The binder covers a patch of strands and loops on the Immunity MXAN-0049 protein domain-containing protein from Stratiformator vulcanicus. This surface mixes aromatic and aliphatic side chains with charged ones of both signs. All structures and binding outcomes here are computed predictions, with no measurement behind them.

Target sequence: MMHYFKMLPGDDQWVLSISRAFDDGTPVDRWAFIRCKKYEGAIPIPFDVASCGPATDYNPTAFGAQIVSAKFAAIVRDVAKDSVQFVPASVHGSDNDWFVMNELESRNCVDLTHSWVQRYEEGDGDRAGTIRGIAKLVIDPPRADNLHMLRLREYKMVTIISETLQSRLESKEVTGIEYWQLATQ

Starting minibinder, 67 residues: MKKYEELTLEELKKLSPREQAEVLFEIILIHLPPALRKKVKLDEKGEIHFPEGVDKEVYLGEPPEAQ

This is the structural model for those sequences.
């Protein structure tokens, strides 16, 4: 049985924020990188520093995009291959090669029987009935289809990675990320 | 190290509405970069407030799209 880990932001790192528009005024689609669909739009994706601090290999942002170093991208690309896309990003004040990490796969792998799931109520408009949060996240590993990186289809705020990918990232001492091993049945 | 991580599923199901709101708040906080956590507040009614400049829709989830 393959074990999976939730990725969480580390500590003591800068916080980035997507720019509202490209230089030509075209709006940036903030949702493009959580839909698990290949991005084919304009590049680079523009970001600003919202809160100062050290840059790290993995940098979550104020709006849910994930900005990663070339080192992080290379490790993930080697393991996860076609499950992930790296889209060039520009960060104001930084000459480094940054990328948006865009997960391309999602699965219904939450064990809804053993997870504590809170859903939006009927009074919550367009979100009614969708998952608001998962306090006890239990997954069903066979439903993750042996993928090394994927979002939870019903709760796409969460990306999970295989123990294979987690071990490679940890062995290479990537910075800016914490790993939370997920429970199974 | 969050308090709710130590609870069983049965104990979580017995939480009061206020306690459930507090758990949801903690879930939101752990997914935020630490620098942003101080700016997000839980009010007395159990509603989570995001300051201007933080895109709450990202943390609340993309609304269901028209098919």
């Amino acid at each position: 049985m393959m074990h999976y880990f939730k990725m969480l932001p580390g500590d003591d790192q800068w916080v980035l924020s997507i720019s509202r528009a490209f230089d030509d005024g075209t709006p940036v689609d903030r949702w493009a990188f959580i839909r698990c669909k290949k991005y084919e739009g304009a590049i680079p994706i523009p970001f600003d520093v919202a809160s100062c601090g050290p840059a790290t290999d993995y940098n979550p942002t104020a709006f849910g995009a994930q900005i990663v170093s070339a080192k992080f991208a290379a490790i993930v690309r080697d393991v996860a291959k076609d499950s992930v896309q790296f889209v060039p990003a520009s960060v104001h004040g930084s000459d480094n090669d940054w990328f948006v990490m865009n997960e391309l796969e999602s699965r219904n792998c939450v064990d809804l029987t053993h997870s504590w799931v809170q859903r939006y109520e009927e009074g919550d408009g367009d979100r009614a009935g969708t998952i608001r949060g998962i306090a006890k996240l239990v997954i069903d590993p066979p439903r993750a289809d042996n993928l090394h990186m994927l979002r939870l289809r019903e709760y796409k705020m969460v990306t999970i990675i295989s123990e294979t990918l987690q071990s490679r990232l940890e062995s290479k001492e990537v910075t800016g990320i914490e790993y939370w091993q997920l429970a199974t049945q | 190290m969050k308090k709710y991580e130590e609870l069983t599923l049965e104990e979580l199901k017995k939480l009061s509405p206020r306690e459930q709101a507090e758990v949801l708040f903690e879930i939101i906080l752990i997914h935020l970069p630490p620098a942003l956590r101080k700016k997000v507040k839980l009010d007395e009614k159990g509603e989570i407030h995001f300051p201007e400049g933080v895109d709450k829709e990202v943390y609340l989830g993309e609304p269901p799209e028209a098919q």

Each design makes one or more replacements in the best binder so far, called the reference.

## Design 1: Tyr4Glu

Tyr4Glu seems to hurt predicted binding. Either residue at this binder loop position rests against target Ala135, and glutamate adds a backbone hydrogen bond to target Lys136. Binder Ile27, however, loses contact with target Ile134. The new bond may not repay the loss of the ring and that nonpolar packing. Tyr4 stays.

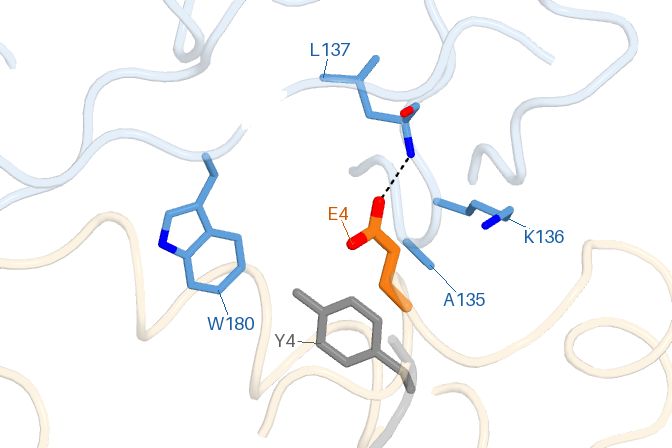
Tyr4Glu, with the old side chain gray, the new one orange, and target Ala135, Lys136, Leu137 and Trp180 blue. Dashes in these pictures mark polar contacts in a single prediction; the description keeps to bonds found in a majority of the models.

## Design 2: Pro34Lys

The Pro34Lys variant is predicted to bind more tightly than the reference. In binder helix 3, proline lies against target Gly10 and Asp11. Lysine keeps both contacts and adds a salt bridge to target Glu178, suggesting that positive charge suits this acidic patch. This design becomes the reference.

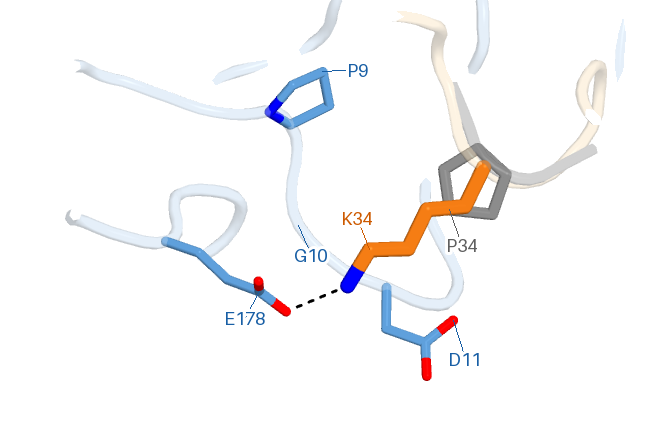
Pro34Lys beside target Pro9, Gly10, Asp11 and Glu178.

## Design 3: Gln20Tyr

Put simply, Gln20Tyr makes the modelled binder stick less tightly. Glutamine in helix 2 touches target Trp116. Tyrosine does too, adding packing and a backbone hydrogen bond with target Gln118. Elsewhere, binder Glu57 leaves target Trp31, and binder Glu62 loses a salt bridge to target Lys156. The local contacts do not explain the decline. Gln20 stays.

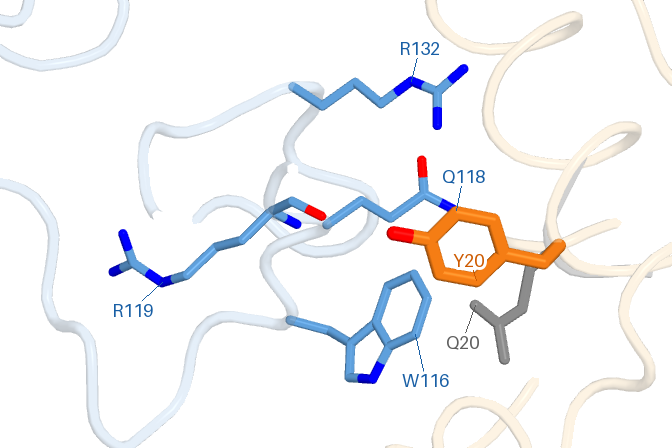
Gln20Tyr with target Trp116, Gln118, Arg119 and Arg132.

## Design 4: Lys34Asp

Introducing Lys34Asp is expected to make binding much weaker. The salt bridge to target Glu178 disappears, and aspartate puts a negative charge next to target Asp11. Repulsion probably compounds the lost attraction, even though binder Arg37 now pairs with that same target aspartate. Lys34 is kept.

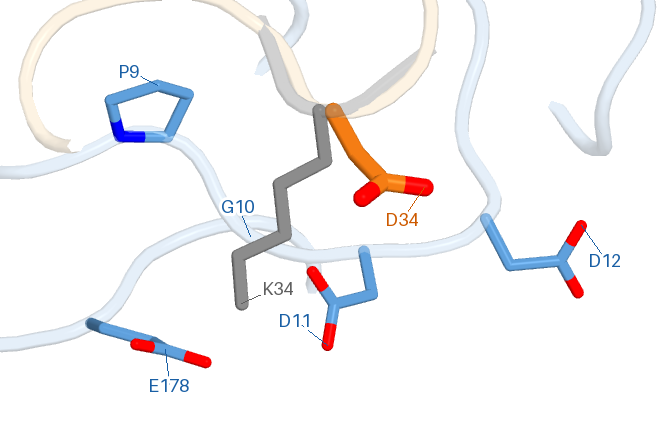
Lys34Asp near target Gly10, Asp11, Asp12 and Glu178.

## Design 5: Leu60Gln

Note on Leu60Gln: predicted binding stays about level. This helix 4 position hydrogen bonds through its backbone to target Tyr120, and with glutamine it also bonds to target Arg127. Backbone contacts need no particular side chain, which may explain the tolerance. The reference keeps Leu60.

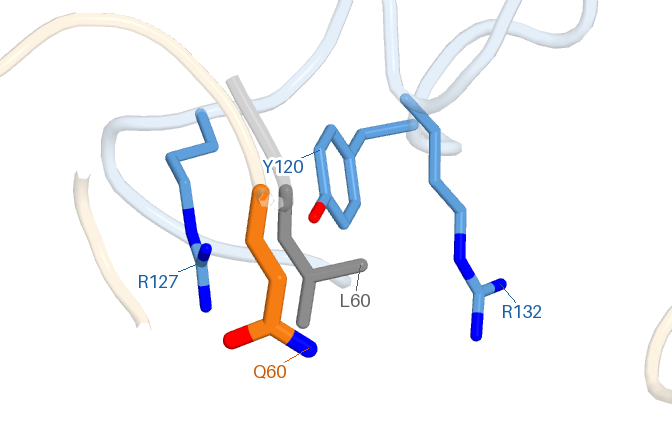
Leu60Gln with target Tyr120, Arg127 and Arg132.

## Design 6: Leu9Gln, Leu12Arg, Gln20Glu, Ile27Lys

Together, Leu9Gln, Leu12Arg, Gln20Glu and Ile27Lys seem to hurt predicted binding badly. In the reference, binder Leu9, Leu12 and Gln20 gather around target Trp116, while binder Ile27 meets target Ala135. The variant cannot be placed reliably, so its contacts are unknown. Making this largely nonpolar face polar and charged plausibly disrupts it, but no single replacement can be blamed. None is kept.

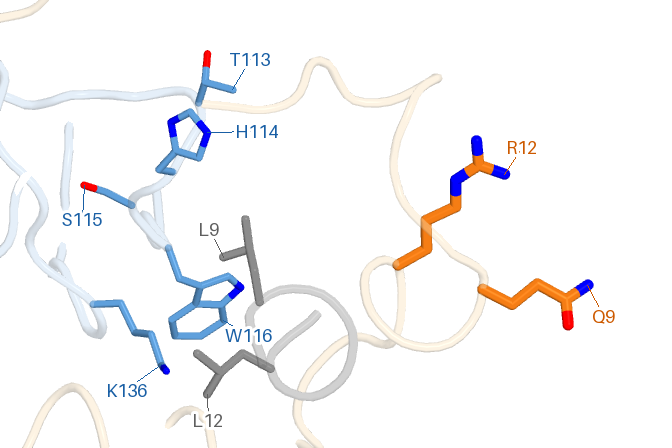
Leu9Gln and Leu12Arg, overlaid on the earlier design's pose, near target His114, Trp116 and Lys136.

## Design 7: Glu5Ile

The complex with the Glu5Ile variant is computed to be about as tight as the reference. Both loop residues touch target Trp180 and make a backbone hydrogen bond to target Lys136, so the negative charge appears dispensable. Glu5 stays.

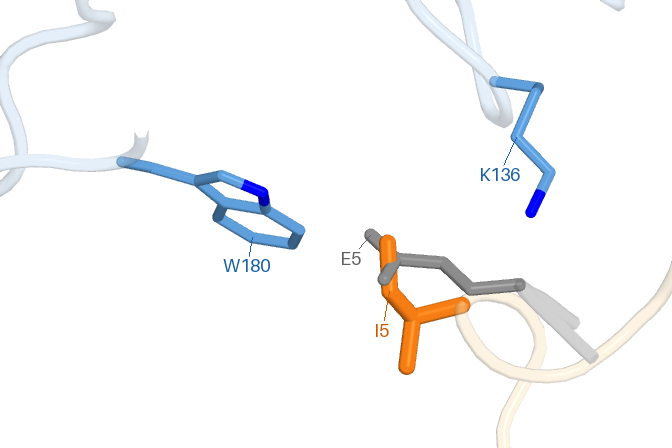
Glu5Ile beside target Lys136 and Trp180.

## Design 8: Tyr59Lys

In short, Tyr59Lys leaves the binder with a far weaker predicted hold. Tyrosine in helix 4 sits against target Ala62 and Met157, whereas lysine only grazes the methionine. Binder Ile30 also loses target Leu8, and binder His31 loses target Lys6 and Met157. The ring probably supports a nonpolar cluster that a flexible, charged chain cannot. Tyr59 is retained.

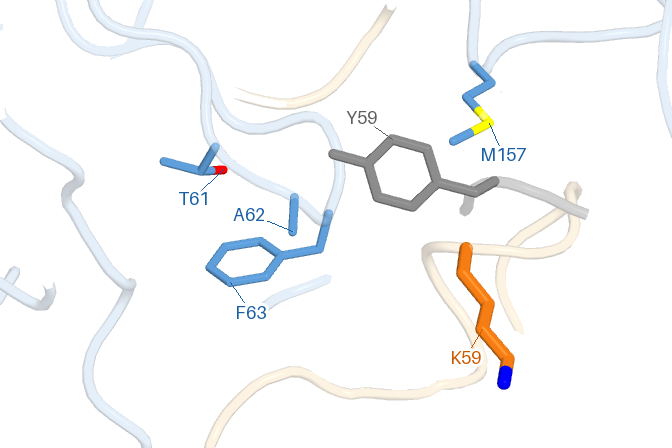
Tyr59Lys with target Thr61, Ala62, Phe63 and Met157.

## Design 9: Lys34Ile

Putting Lys34Ile into the binder is expected to weaken binding greatly. Isoleucine still touches target Asp11 but gives up target Gly10 and the salt bridge to target Glu178. Since a neutral side chain also fares poorly, the positive charge itself is likely valuable. Lys34 remains.

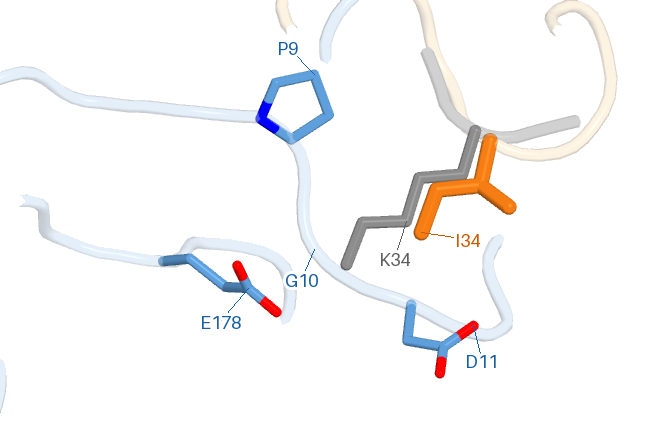
Lys34Ile beside target Pro9, Gly10, Asp11 and Glu178.

## Design 10: Leu7Ala

With Leu7Ala, computed binding stays put. The backbone hydrogen bond from this loop position to target Lys136 survives the shortening, so the larger side chain seems to contribute little in this design. The reference keeps Leu7.

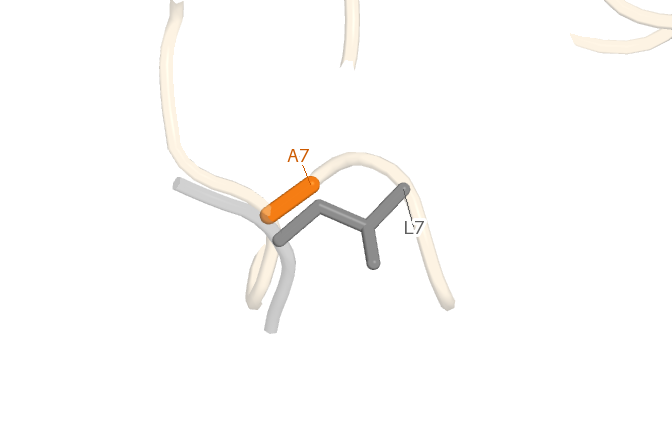
Leu7Ala, with no target residue near enough to draw.

## Design 11: Gly61Asn

Gly61Asn seems to help predicted binding. The loop glycine only skims target Tyr120, Arg127, Ile131 and Arg132. Asparagine hydrogen bonds to the backbones of target Ile131 and Glu154 and rests on target Tyr155. Its short amide apparently bridges two target loops, outweighing losses that include the salt bridge from binder Glu62 to target Lys156. This design becomes the reference.

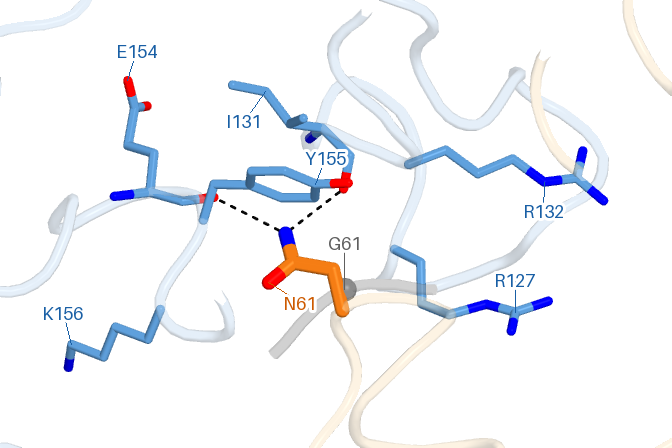
Gly61Asn among target Arg127, Ile131, Glu154 and Tyr155.

## Design 12: Glu57Tyr

The Glu57Tyr variant is predicted to bind about as tightly as the reference. Glutamate in helix 4 hardly reaches target Trp31, and the same is true of tyrosine. The position seems too peripheral for a ring to find useful packing. Glu57 stays.

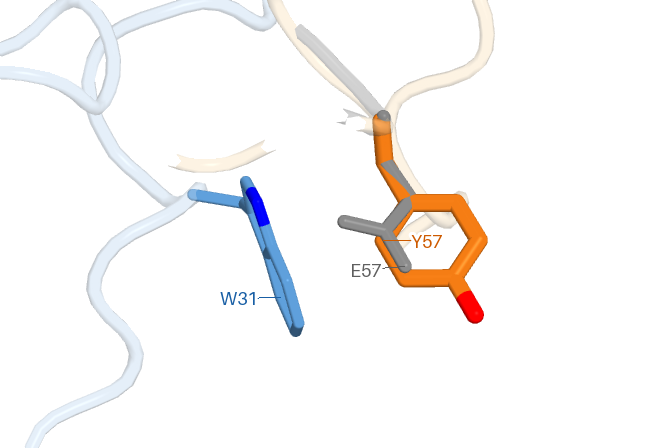
Glu57Tyr near target Trp31.

## Design 13: Leu12Tyr

Put simply, Leu12Tyr loosens the binder's predicted grip. Leucine in helix 1 contacts target Trp116 and Lys136. Tyrosine keeps the tryptophan packing but trades the lysine for target Val117, bonding to its backbone. Binder Glu5 and Leu7 lose their backbone bonds to target Lys136, suggesting that the larger ring displaces the neighbouring loop in this setting. Leu12 stays.

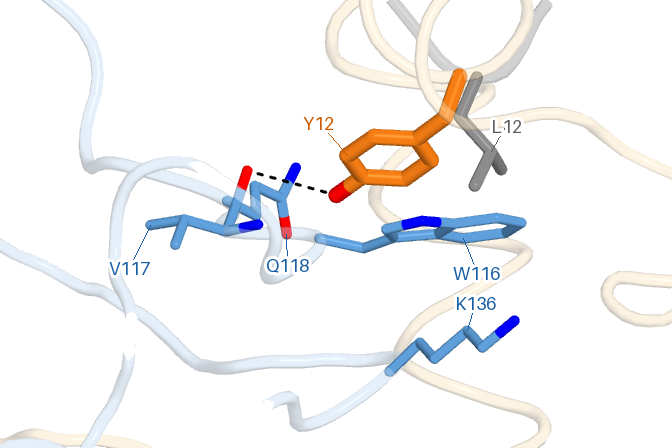
Leu12Tyr with target Trp116, Val117, Gln118 and Lys136.

## Design 14: Leu9Asn

Adding Leu9Asn is expected to make little difference to binding. Leucine in helix 1 lies against target His114 and Trp116, while asparagine instead hydrogen bonds to that histidine's backbone. The polar contact may roughly offset the lost packing. Leu9 is kept.

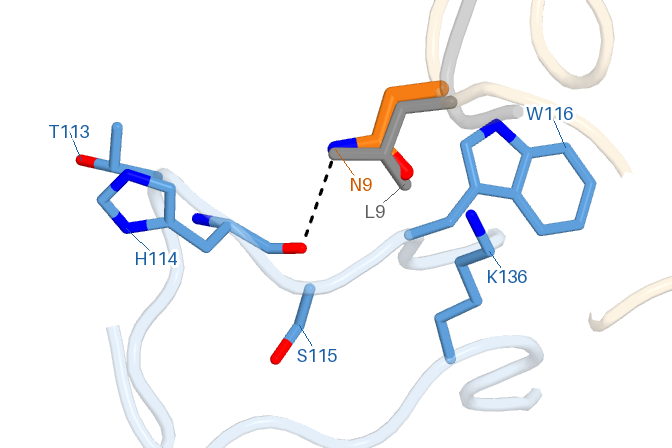
Leu9Asn near target Thr113, His114, Ser115 and Trp116.

## Design 15: Glu5Met

Note on Glu5Met: predicted binding holds steady. Methionine preserves the backbone hydrogen bond to target Lys136, as isoleucine does, which again points to the main chain as the useful part. Glu5 remains.

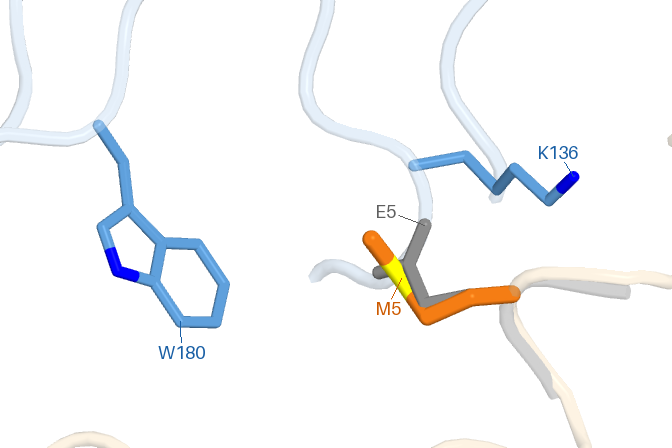
Glu5Met beside target Lys136 and Trp180.

## Design 16: Asp55Phe

Asp55Phe appears to hurt modelled binding. The loop aspartate forms a salt bridge with target Arg30 and a hydrogen bond with target Trp31. Phenylalanine touches both, and retains the contact with target Phe63 and the backbone bond to target Ala62. Its ring cannot make the polar side-chain interactions, which probably matter more than added bulk. Asp55 stays.

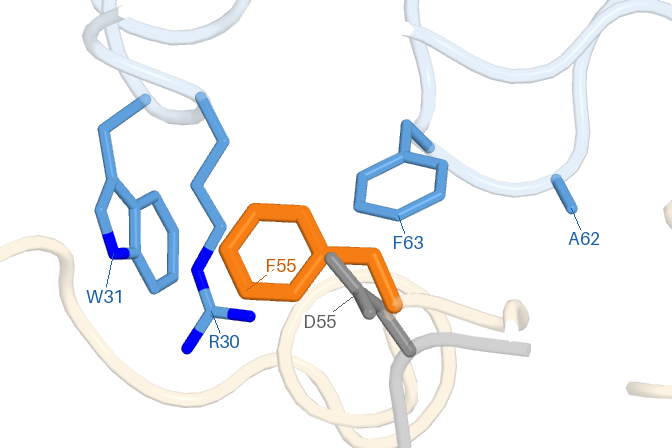
Asp55Phe with target Arg30, Trp31, Ala62 and Phe63.

## Design 17: Leu12Tyr, Gln20Tyr, Ile30Glu, Glu62Arg

The variant combining Leu12Tyr, Gln20Tyr, Ile30Glu and Glu62Arg is predicted to form a tighter complex than the reference. Binder Tyr12 lies on target Trp116 and Ala135, giving up leucine's backbone bond to the tryptophan and its contact with target Lys136. This time the neighbouring binder loop keeps its bonds to that lysine. Binder Tyr20 retains a backbone bond to target Gln118 and adds packing there.

Binder Glu30 still touches target Trp180 but loses target Leu8. Binder Arg62 loses target Tyr120 and exchanges a salt bridge with target Arg127 for a close approach of like charges. These contacts do not readily explain the gain. Each tyrosine lowers predicted binding when tried alone in an earlier reference, so context seems to matter, and no single replacement earns the credit. All four carry forward.

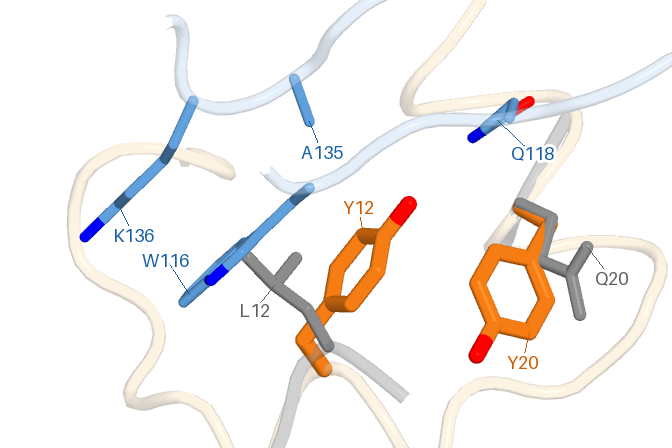
Leu12Tyr and Gln20Tyr with target Trp116, Gln118, Ala135 and Lys136.

## Design 18: Leu60Met

In short, Leu60Met leaves the modelled binder sticking much as before. The backbone bond to target Tyr120 persists, and methionine adds contact with target Arg132 to no evident benefit. As with glutamine here, side-chain identity seems secondary. Leu60 stays.

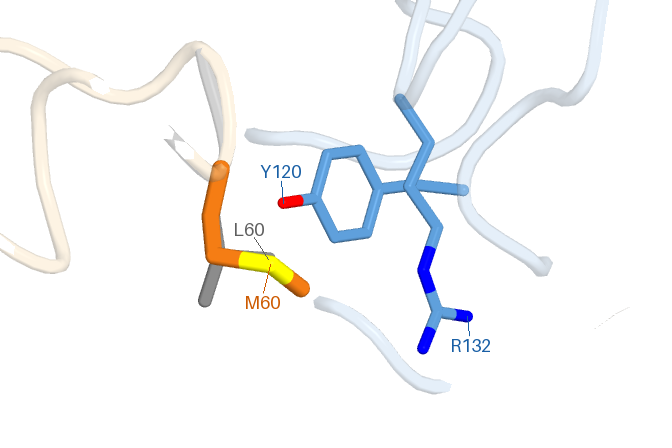
Leu60Met beside target Tyr120 and Arg132.

## The resulting binder

Design 17 is the best overall, with a confidently modelled interface and far better predicted binding than the start. It carries Leu12Tyr, Gln20Tyr, Ile30Glu, Pro34Lys, Gly61Asn and Glu62Arg.

Final sequence: MKKYEELTLEEYKKLSPREYAEVLFEIILEHLPKALRKKVKLDEKGEIHFPEGVDKEVYLNRPPEAQ

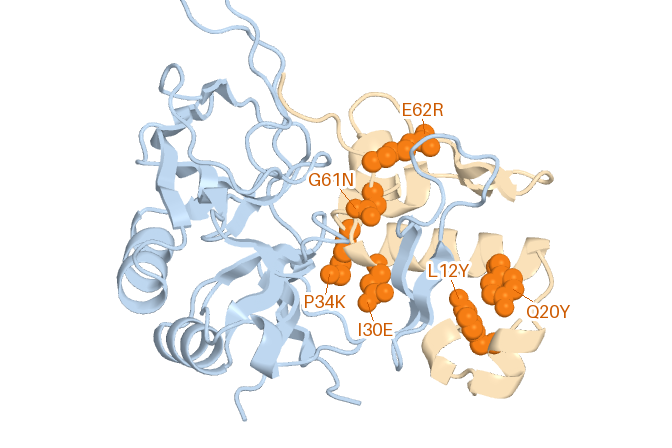
The whole final complex, with the target pale blue, the binder pale orange and side chains that differ from the start as orange spheres.

## What this target wants

The predictions favor lysine at binder position 34, facing target Asp11 and Glu178, and asparagine at 61, bonding to the backbones of target Ile131 and Glu154. They also favor keeping binder Tyr59 as an aromatic contact with target Ala62 and Met157, and binder Asp55 as an acidic partner for target Arg30 and Trp31.

Around target Trp116 and Ala135, they favor a largely nonpolar or aromatic face from binder positions 9, 12, 20 and 27, along with binder Tyr4. Tyrosines at 12 and 20 are supported only as a set with binder Glu30 and Arg62. Binder positions 5, 7 and 60 appear to work mainly through the backbone and tolerate the replacements tried, as does the peripheral position 57. Position 9 accepts asparagine.

The changes to avoid, by these predictions, are aspartate or isoleucine at binder position 34, lysine at 59, phenylalanine at 55, glutamate at 4, and several polar or charged replacements at once on the face that covers target Trp116.